Minibinder variants against bacterial ribose-5-phosphate isomerase B

The target was bacterial ribose-5-phosphate isomerase B.

Target sequence: MRVIAIGSDHGGYELKGVLLEYLKGKKTKVIDCGTFSSDTVDYPDIAKLVGSKVVSGEAEFGILICGTGIGICMSANKIRGIRAAVLYNDYAARMAKEHNDANIICFGGRTTEPDAAKQMIEVFMKSKFKGGRHQTRVDKIMSIEE

Starting binder sequence: RTEEERAAEYRRMFRRLVRAARAAGDDVVVIPAPPDFPSSEAYLREHRRQTNAARRLGLTVILDFTN

The two are predicted to dock like this:
């Protein structure tokens, strides 16, 4: 049974609500890291909460949302062990898993249509990491943070 | 039954599960999501309050949609 961590700042709060409803329909288990209202919060704090659940293995992967997805993705990539990717179409969603073995996916709440975000999550969840030469490249990515 | 009455029932269930998890020495509490979650404002308000309280106790809250 999958466990997914999800978090957003205020700019992603509305989209987080839509994605929670989507995850309910998929019969998942969710660690909801907030935010829990539209009040202003700092997206790096949310990224740390979700990232910690992914690094610990409590969540299979994380979903992070801010206004554009960019800042929260940058924050997540500062966490040792995280490979975060901003998703902007279905091809990016497939490649983020297949080639990059992303463990956090990010969206912009102000820049991403809700149905598109749901579909990108669907594609990501159905995709499998391909290993082989892609593993070599992922290892090089991870060596950078050393 | 009103949304407030359902939210109060959710609060009682949530608090009961937190107490059981603590008594067992667990680091995790699993909360069955009620049918109206997350679309009910009363449930969302209660979820916020109870999740924050559980986290102050050192628990990870898992919201379970598998029913």
């Amino acid at each position: 049974m999958r466990v997914i961590a999800i978090g957003s700042d205020h700019g992603g709060y509305e989209l987080k609500g839509v994605l929670l409803e989507y995850l309910k329909g998929k019969k998942t288990k969710v660690i909801d890291c907030g935010t829990f209202s539209s009040d202003t919060v700092d997206y790096p704090d949310i990224a740390k909460l979700v990232g910690s659940k992914v690094v610990s293995g409590e969540a299979e992967f994380g979903i992070l949302i801010c206004g554009t997805g960019i800042g929260i993705c940058m924050s997540a990539n500062k966490i040792r062990g995280i490979r975060a990717a901003v998703l902007y179409n279905d091809y990016a969603a497939r490649m983020a898993k297949e080639h990059n073995d992303a463990n956090i996916i990010c969206f912009g709440g102000r820049t991403t249509e809700p149905d598109a975000a749901k579909q990108m999550i669907e594609v990501f969840m159905k995709s499998k990491f391909k290993g082989g030469r892609h593993q070599t490249r992922v290892d090089k990515i991870m060596s950078i943070e050393e | 039954r009103t949304e407030e009455e359902r939210a109060a029932e959710y609060r009682r269930m949530f608090r009961r599960l937190v107490r059981a998890a603590r008594a067992a020495g667990d680091d995790v509490v699993v909360i069955p999501a009620p049918p109206d979650f997350p679309s009910s404002e009363a449930y969302l308000r209660e979820h916020r309050r109870q999740t924050n309280a559980a986290r102050r106790l050192g628990l990870t809250v898992i919201l379970d949609f598998t029913n």

All structures and outcomes described here came from computational prediction, and none was measured in an experiment.

A variant with proline 35 to alanine and phenylalanine 37 to isoleucine was built from the starting binder, which served as the first template, and was predicted to bind far more weakly. Both original loop residues had hydrogen bonded to target Lys24 through the backbone, and the variant could not be placed reliably. The swaps may have disturbed the loop shape that presented those backbone atoms.

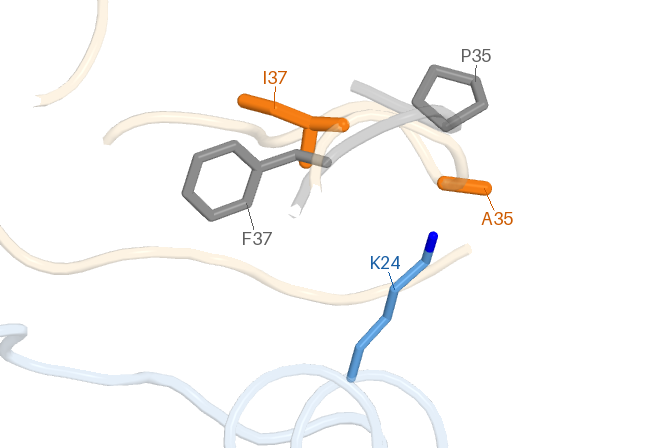
Proline 35 to alanine and phenylalanine 37 to isoleucine near target Lys24, overlaid on the earlier pose, with old side chains gray, new ones orange and target residues blue. The close-ups each come from a single predicted structure, whose polar contacts are dashed; a bond that most other predictions lack is treated as absent in the text.

The aspartate 64 to glutamine form was predicted to grip the target far less tightly. Asp64, on the binder's second strand, had rested against target Lys29, whereas glutamine gave no dependable pose. Losing a negative charge beside that lysine was a plausible cause.

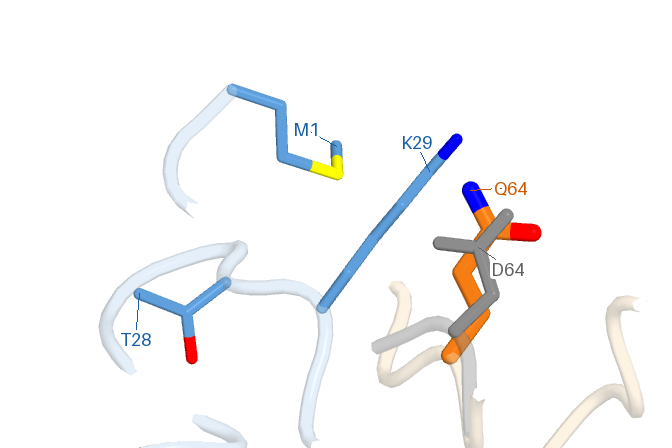
Aspartate 64 to glutamine, with target Met1, Thr28 and Lys29.

Computed affinity following threonine 60 to tyrosine and threonine 66 to aspartate turned out much lower. Thr60 had touched target Ile31 and hydrogen bonded to Lys53 and Glu58, while Thr66, in the binder's tail, had lain against target Met1 and Lys29. The variant's placement was uncertain, and either the bulky ring or the new charge could have been responsible.

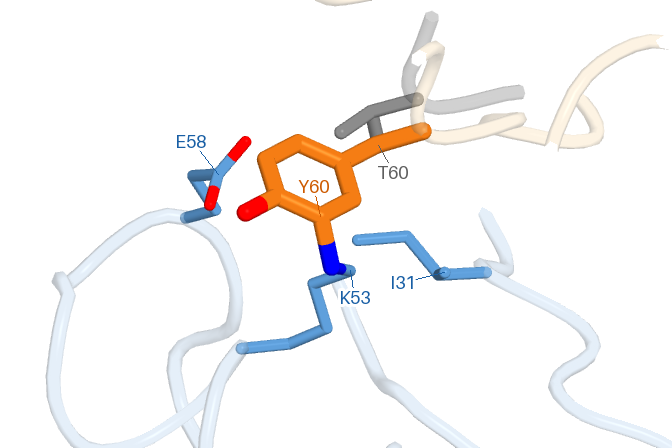
Threonine 60 to tyrosine, with target Ile31, Lys53 and Glu58.

Once the binder acquired aspartate 64 to arginine, the modelled complex was far less stable. No trustworthy pose emerged. The swap put a long, positive side chain where aspartate had met target Lys29, so repulsion may have contributed.

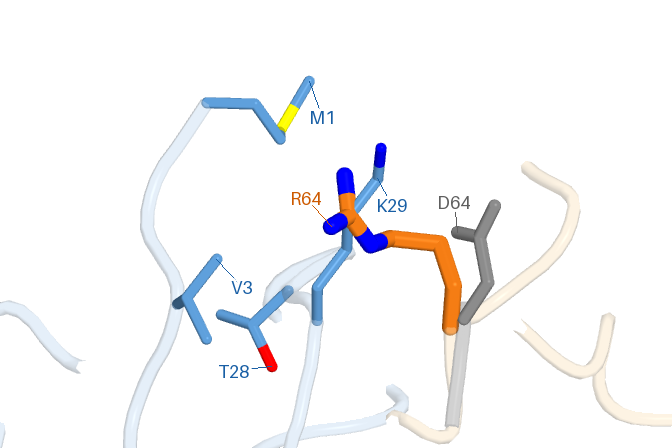
Aspartate 64 to arginine, overlaid on the earlier pose, with target Met1, Val3, Thr28 and Lys29.

The isoleucine 62 to tryptophan and leucine 63 to valine variant was predicted to be a much weaker binder. Ile62 had contacted target Lys29, and Leu63 had paired backbone to backbone with target Val30. The variant had no well-defined position on the target, perhaps because the altered side chains fitted poorly along the paired strands.

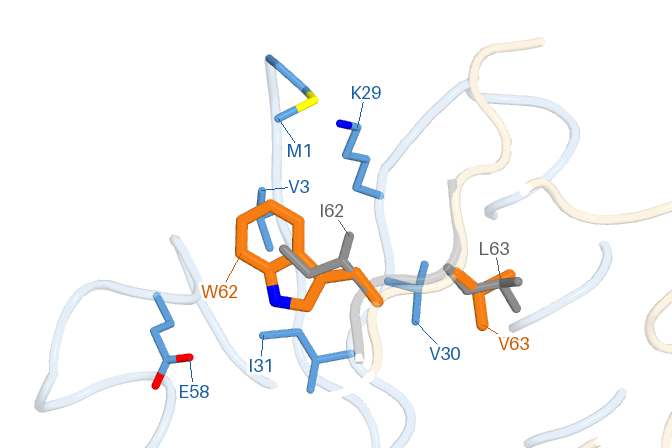
Isoleucine 62 to tryptophan and leucine 63 to valine, with target Met1, Val3, Lys29, Val30, Ile31 and Glu58.

The form with arginine 48 to glutamate and asparagine 67 to glutamine was predicted to hold the target more tightly, and it became the template. Position 48, on the binder's second helix, lay against target Phe36 before and after, and position 67 made no lasting contact in either form. These contacts did not explain the gain.

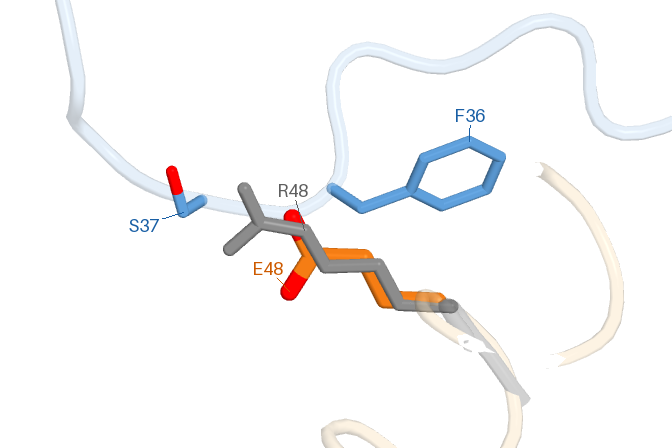
Arginine 48 to glutamate, with target Phe36 and Ser37.

Predicted affinity after arginine 55 to leucine came out higher, and the swap was carried forward. Arg55, on the same helix, had hydrogen bonded to the backbone of target Cys33. Leucine instead settled against target Phe36, probably a better match for that nonpolar ring. Binder Glu48 also gained a hydrogen bond to target Tyr13 and binder Ile62 reached target Ile31, while binder His47 left Phe36.

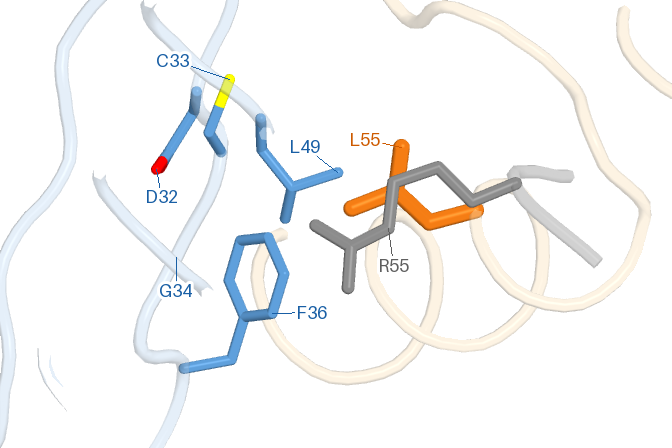
Arginine 55 to leucine, with target Asp32, Cys33, Gly34, Phe36 and Leu49.

With phenylalanine 37 to tyrosine and threonine 60 to glutamate, the modelled complex was about as stable as before, so the template stayed. Tyr37 kept the backbone bond to target Lys24 and added a hydrogen bond to Asp32. Glu60 replaced threonine's hydrogen bond to target Lys53 with a salt bridge, but sat near the like-charged Glu58. Binder His47 lost its bond to target Asp32, and binder Glu48 lost its bond to target Tyr13. Gains and losses seemed to cancel.

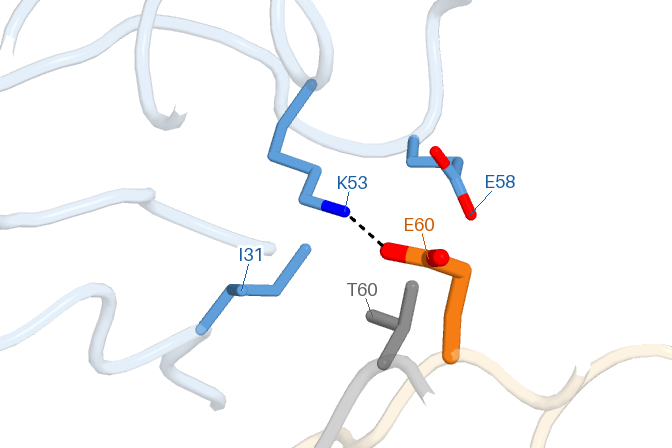
Threonine 60 to glutamate, with target Ile31, Lys53 and Glu58.

The glutamate 48 to glutamine variant was by far the weaker binder in the prediction. Glutamine still touched target Phe36 but gave up the hydrogen bond and packing with Tyr13. Losing hold of that tyrosine may have mattered in this template, though it did not show that the position required an acid.

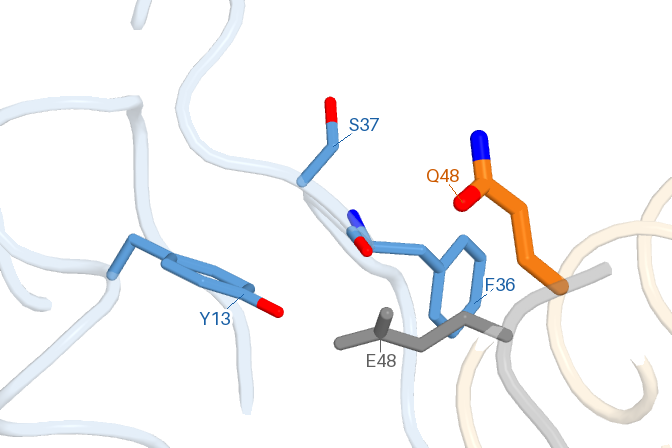
Glutamate 48 to glutamine, with target Tyr13, Phe36 and Ser37.

The aspartate 64 to threonine form was expected to grip much less tightly. Threonine still met target Lys29, but binder Phe65 lost its backbone bond to target Thr28, and binder Thr66 came away from Lys29. Together with the glutamine and arginine results, this suggested that the short, acidic aspartate helped seat the end of the strand.

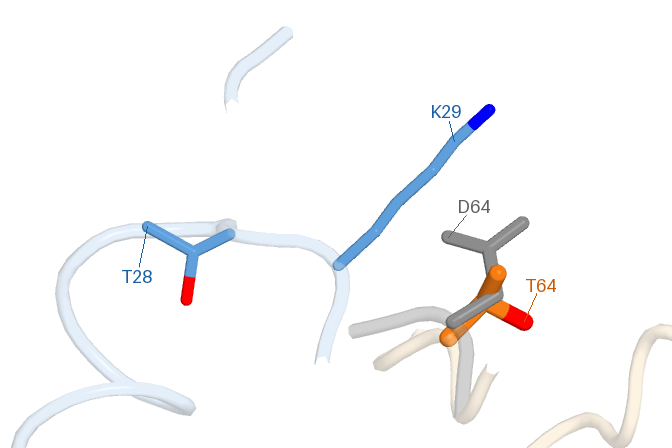
Aspartate 64 to threonine, with target Thr28 and Lys29.

Modelled affinity following valine 28 to phenylalanine turned out far lower. Val28, on the binder's first strand, had only grazed target Glu58. Phenylalanine found no stable contact, and binder Ile62 lost touch with target Ile31. The large ring may have disturbed the binder's own packing, since the contacts explained little of so large a drop.

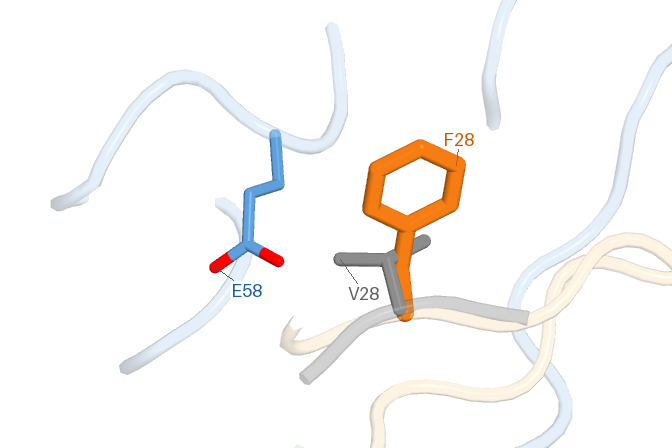
Valine 28 to phenylalanine, with target Glu58.

When the binder took on phenylalanine 37 to leucine and proline 38 to serine, the complex was predicted to be much less stable. Phe37 had made the backbone bond to target Lys24, and Pro38 had lain against Leu20 and Glu21 on the same target helix. The variant could not be positioned with confidence, possibly because the loop lost both an aromatic ring and proline's rigidity.

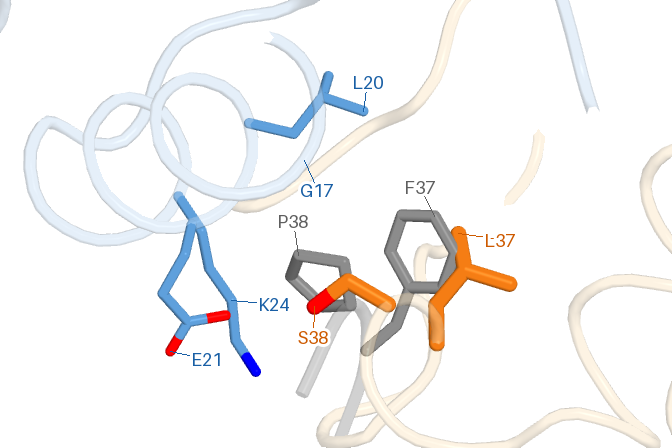
Phenylalanine 37 to leucine and proline 38 to serine, with target Gly17, Leu20, Glu21 and Lys24.

The variant with phenylalanine 37 to asparagine and phenylalanine 65 to glutamine was computed to bind far more weakly, and it had no reliable pose. Phe37 had bonded to target Lys24, while Phe65 had nestled against Lys24 and Val30 and paired with the Thr28 backbone. Polar amides were probably poor substitutes for the rings, although the effects of the two swaps could not be separated.

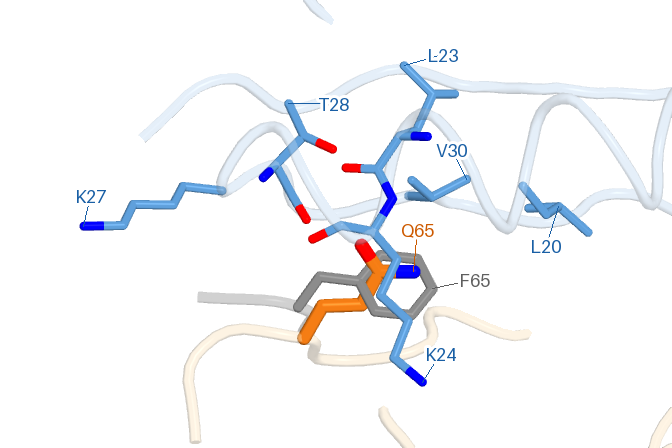
Phenylalanine 65 to glutamine, with target Leu20, Leu23, Lys24, Lys27, Thr28 and Val30.

The threonine 51 to valine form gripped more tightly in the prediction and became the template. Valine has threonine's shape, with a methyl in place of the hydroxyl, and the contact of this helix position moved from target Phe36 to Asp32. Binder Phe37 and Leu44 gained packing against target Leu20 and Tyr13, respectively. Better nonpolar packing apparently outweighed the loss of the Phe37 and Glu48 hydrogen bonds and the approach of binder Glu41 to target Glu14.

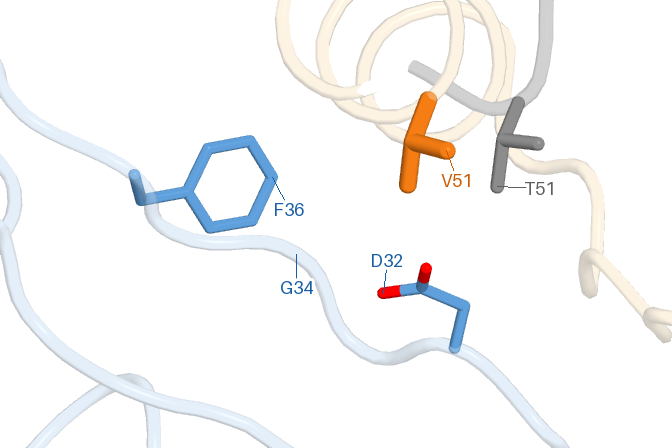
Threonine 51 to valine, with target Asp32, Gly34 and Phe36.

Expected affinity following proline 35 to glutamate and glutamate 48 to lysine was higher, and both swaps entered the template. Glu35 kept the backbone bond to target Lys24, and binder Phe37 regained its own. Lys48 lay against target Tyr13 and Thr35 as glutamate had, giving up a salt bridge with Lys16 but removing a like charge near Asp32. That relief may have helped, though neither swap was tested alone.

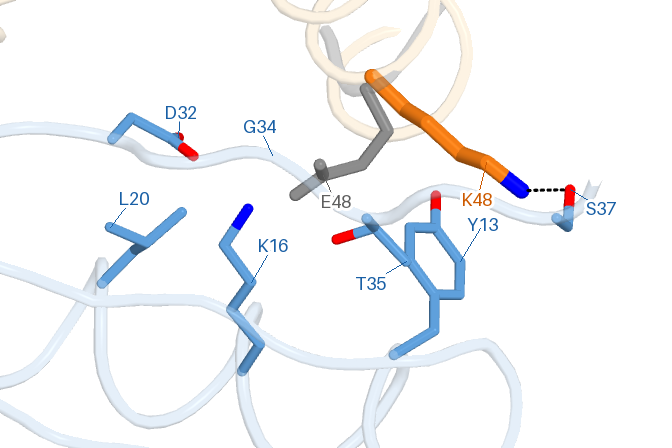
Glutamate 48 to lysine, with target Tyr13, Lys16, Leu20, Asp32, Gly34, Thr35 and Ser37.

With proline 38 to asparagine and asparagine 52 to lysine, the modelled complex was far less stable, and the binder adopted a different pose. Position 38 moved from target Glu21 to Lys24. Asn52 had hydrogen bonded to the backbone of target Thr35 and touched Phe36, whereas lysine only brushed Asp39. Either original residue may have helped fix the binder's orientation.

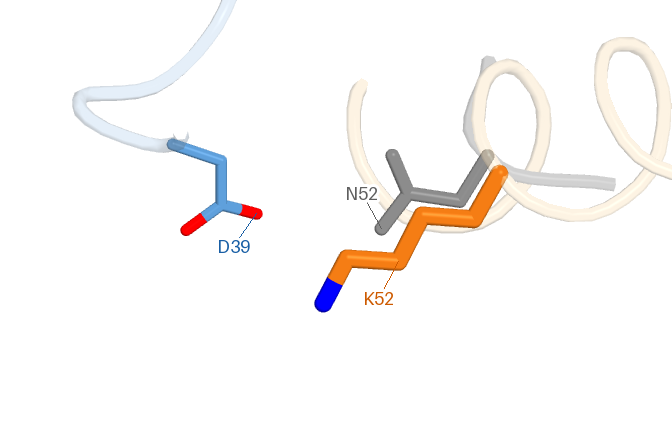
Asparagine 52 to lysine near target Asp39, with the earlier binder overlaid on the new pose.

The isoleucine 62 to threonine variant was predicted to be neither clearly stronger nor weaker, and it was not carried forward. Threonine kept the contact with target Lys29, and binder Leu55 picked up target Leu49. Both side chains branch next to the backbone, which suits a strand and may explain the tolerance.

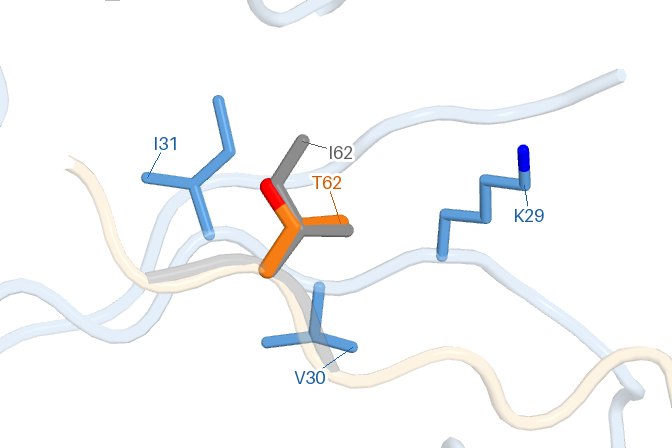
Isoleucine 62 to threonine, with target Lys29, Val30 and Ile31.

The valine 51 to threonine form was predicted to grip far less tightly. Valine had rested against target Asp32, and restoring the hydroxyl left the pose unresolved. Threonine had allowed a pose in earlier templates, so its cost seemed to depend on the surrounding residues, but both comparisons favored valine.

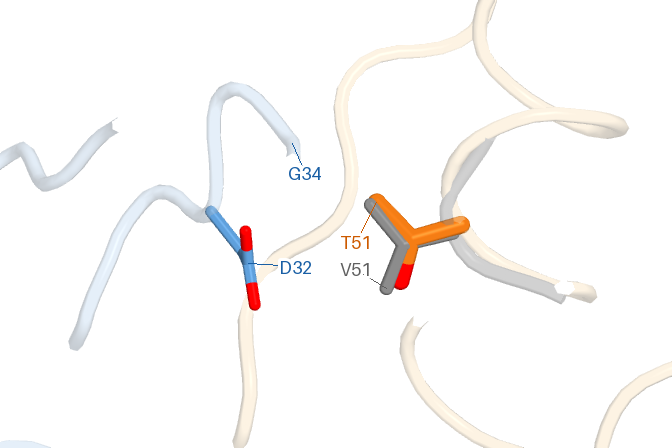
Valine 51 to threonine, overlaid on the earlier pose, with target Asp32 and Gly34.

The best design carried proline 35 to glutamate, arginine 48 to lysine, threonine 51 to valine, arginine 55 to leucine and asparagine 67 to glutamine. It was predicted to bind far better than the starting binder, with a confidently modelled interface.

Best binder sequence: RTEEERAAEYRRMFRRLVRAARAAGDDVVVIPAPEDFPSSEAYLREHKRQVNAALRLGLTVILDFTQ

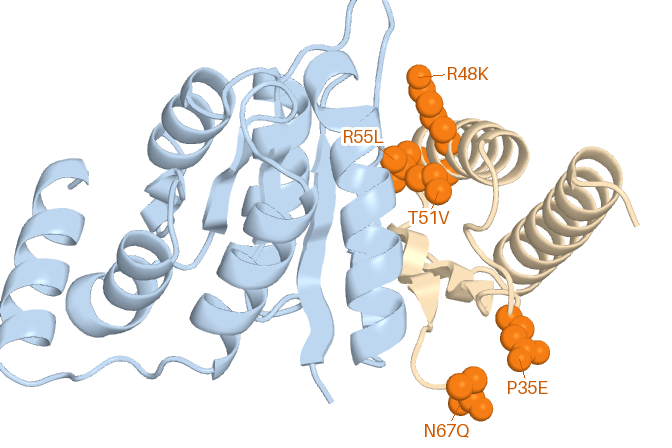
The whole final complex, with the target pale blue, the binder pale orange and side chains that differ from the start as orange spheres.

For this target, the predictions favored a binder that paired its backbone with target Thr28, Val30 and Asp32, here through Phe65, Leu63 and Val61. They favored aspartate at binder position 64 beside target Lys29, and retained the Phe65 ring against target Leu20, Leu23 and Val30. Position 62 accepted either isoleucine or threonine.

On the binder's helix, the predictions favored nonpolar Val51 and Leu55 against the target stretch from Asp32 to Phe36, with Asn52 retained to bond to the Thr35 backbone. Position 48 did best as a lysine reaching target Tyr13, in company with Glu35, but followed no simple charge rule. The binder loop at positions 34 to 38 held target Lys24 through backbone bonds, and fared best with an aromatic residue at 37 and proline at 38.

The clearest swaps to avoid, as predicted, were glutamine, arginine or threonine at 64, phenylalanine at 28, glutamine at 48 and threonine at 51. Large rings at 60 or 62 and the removal of rings at 37 or 65 also fared badly, though these were tested only alongside other swaps.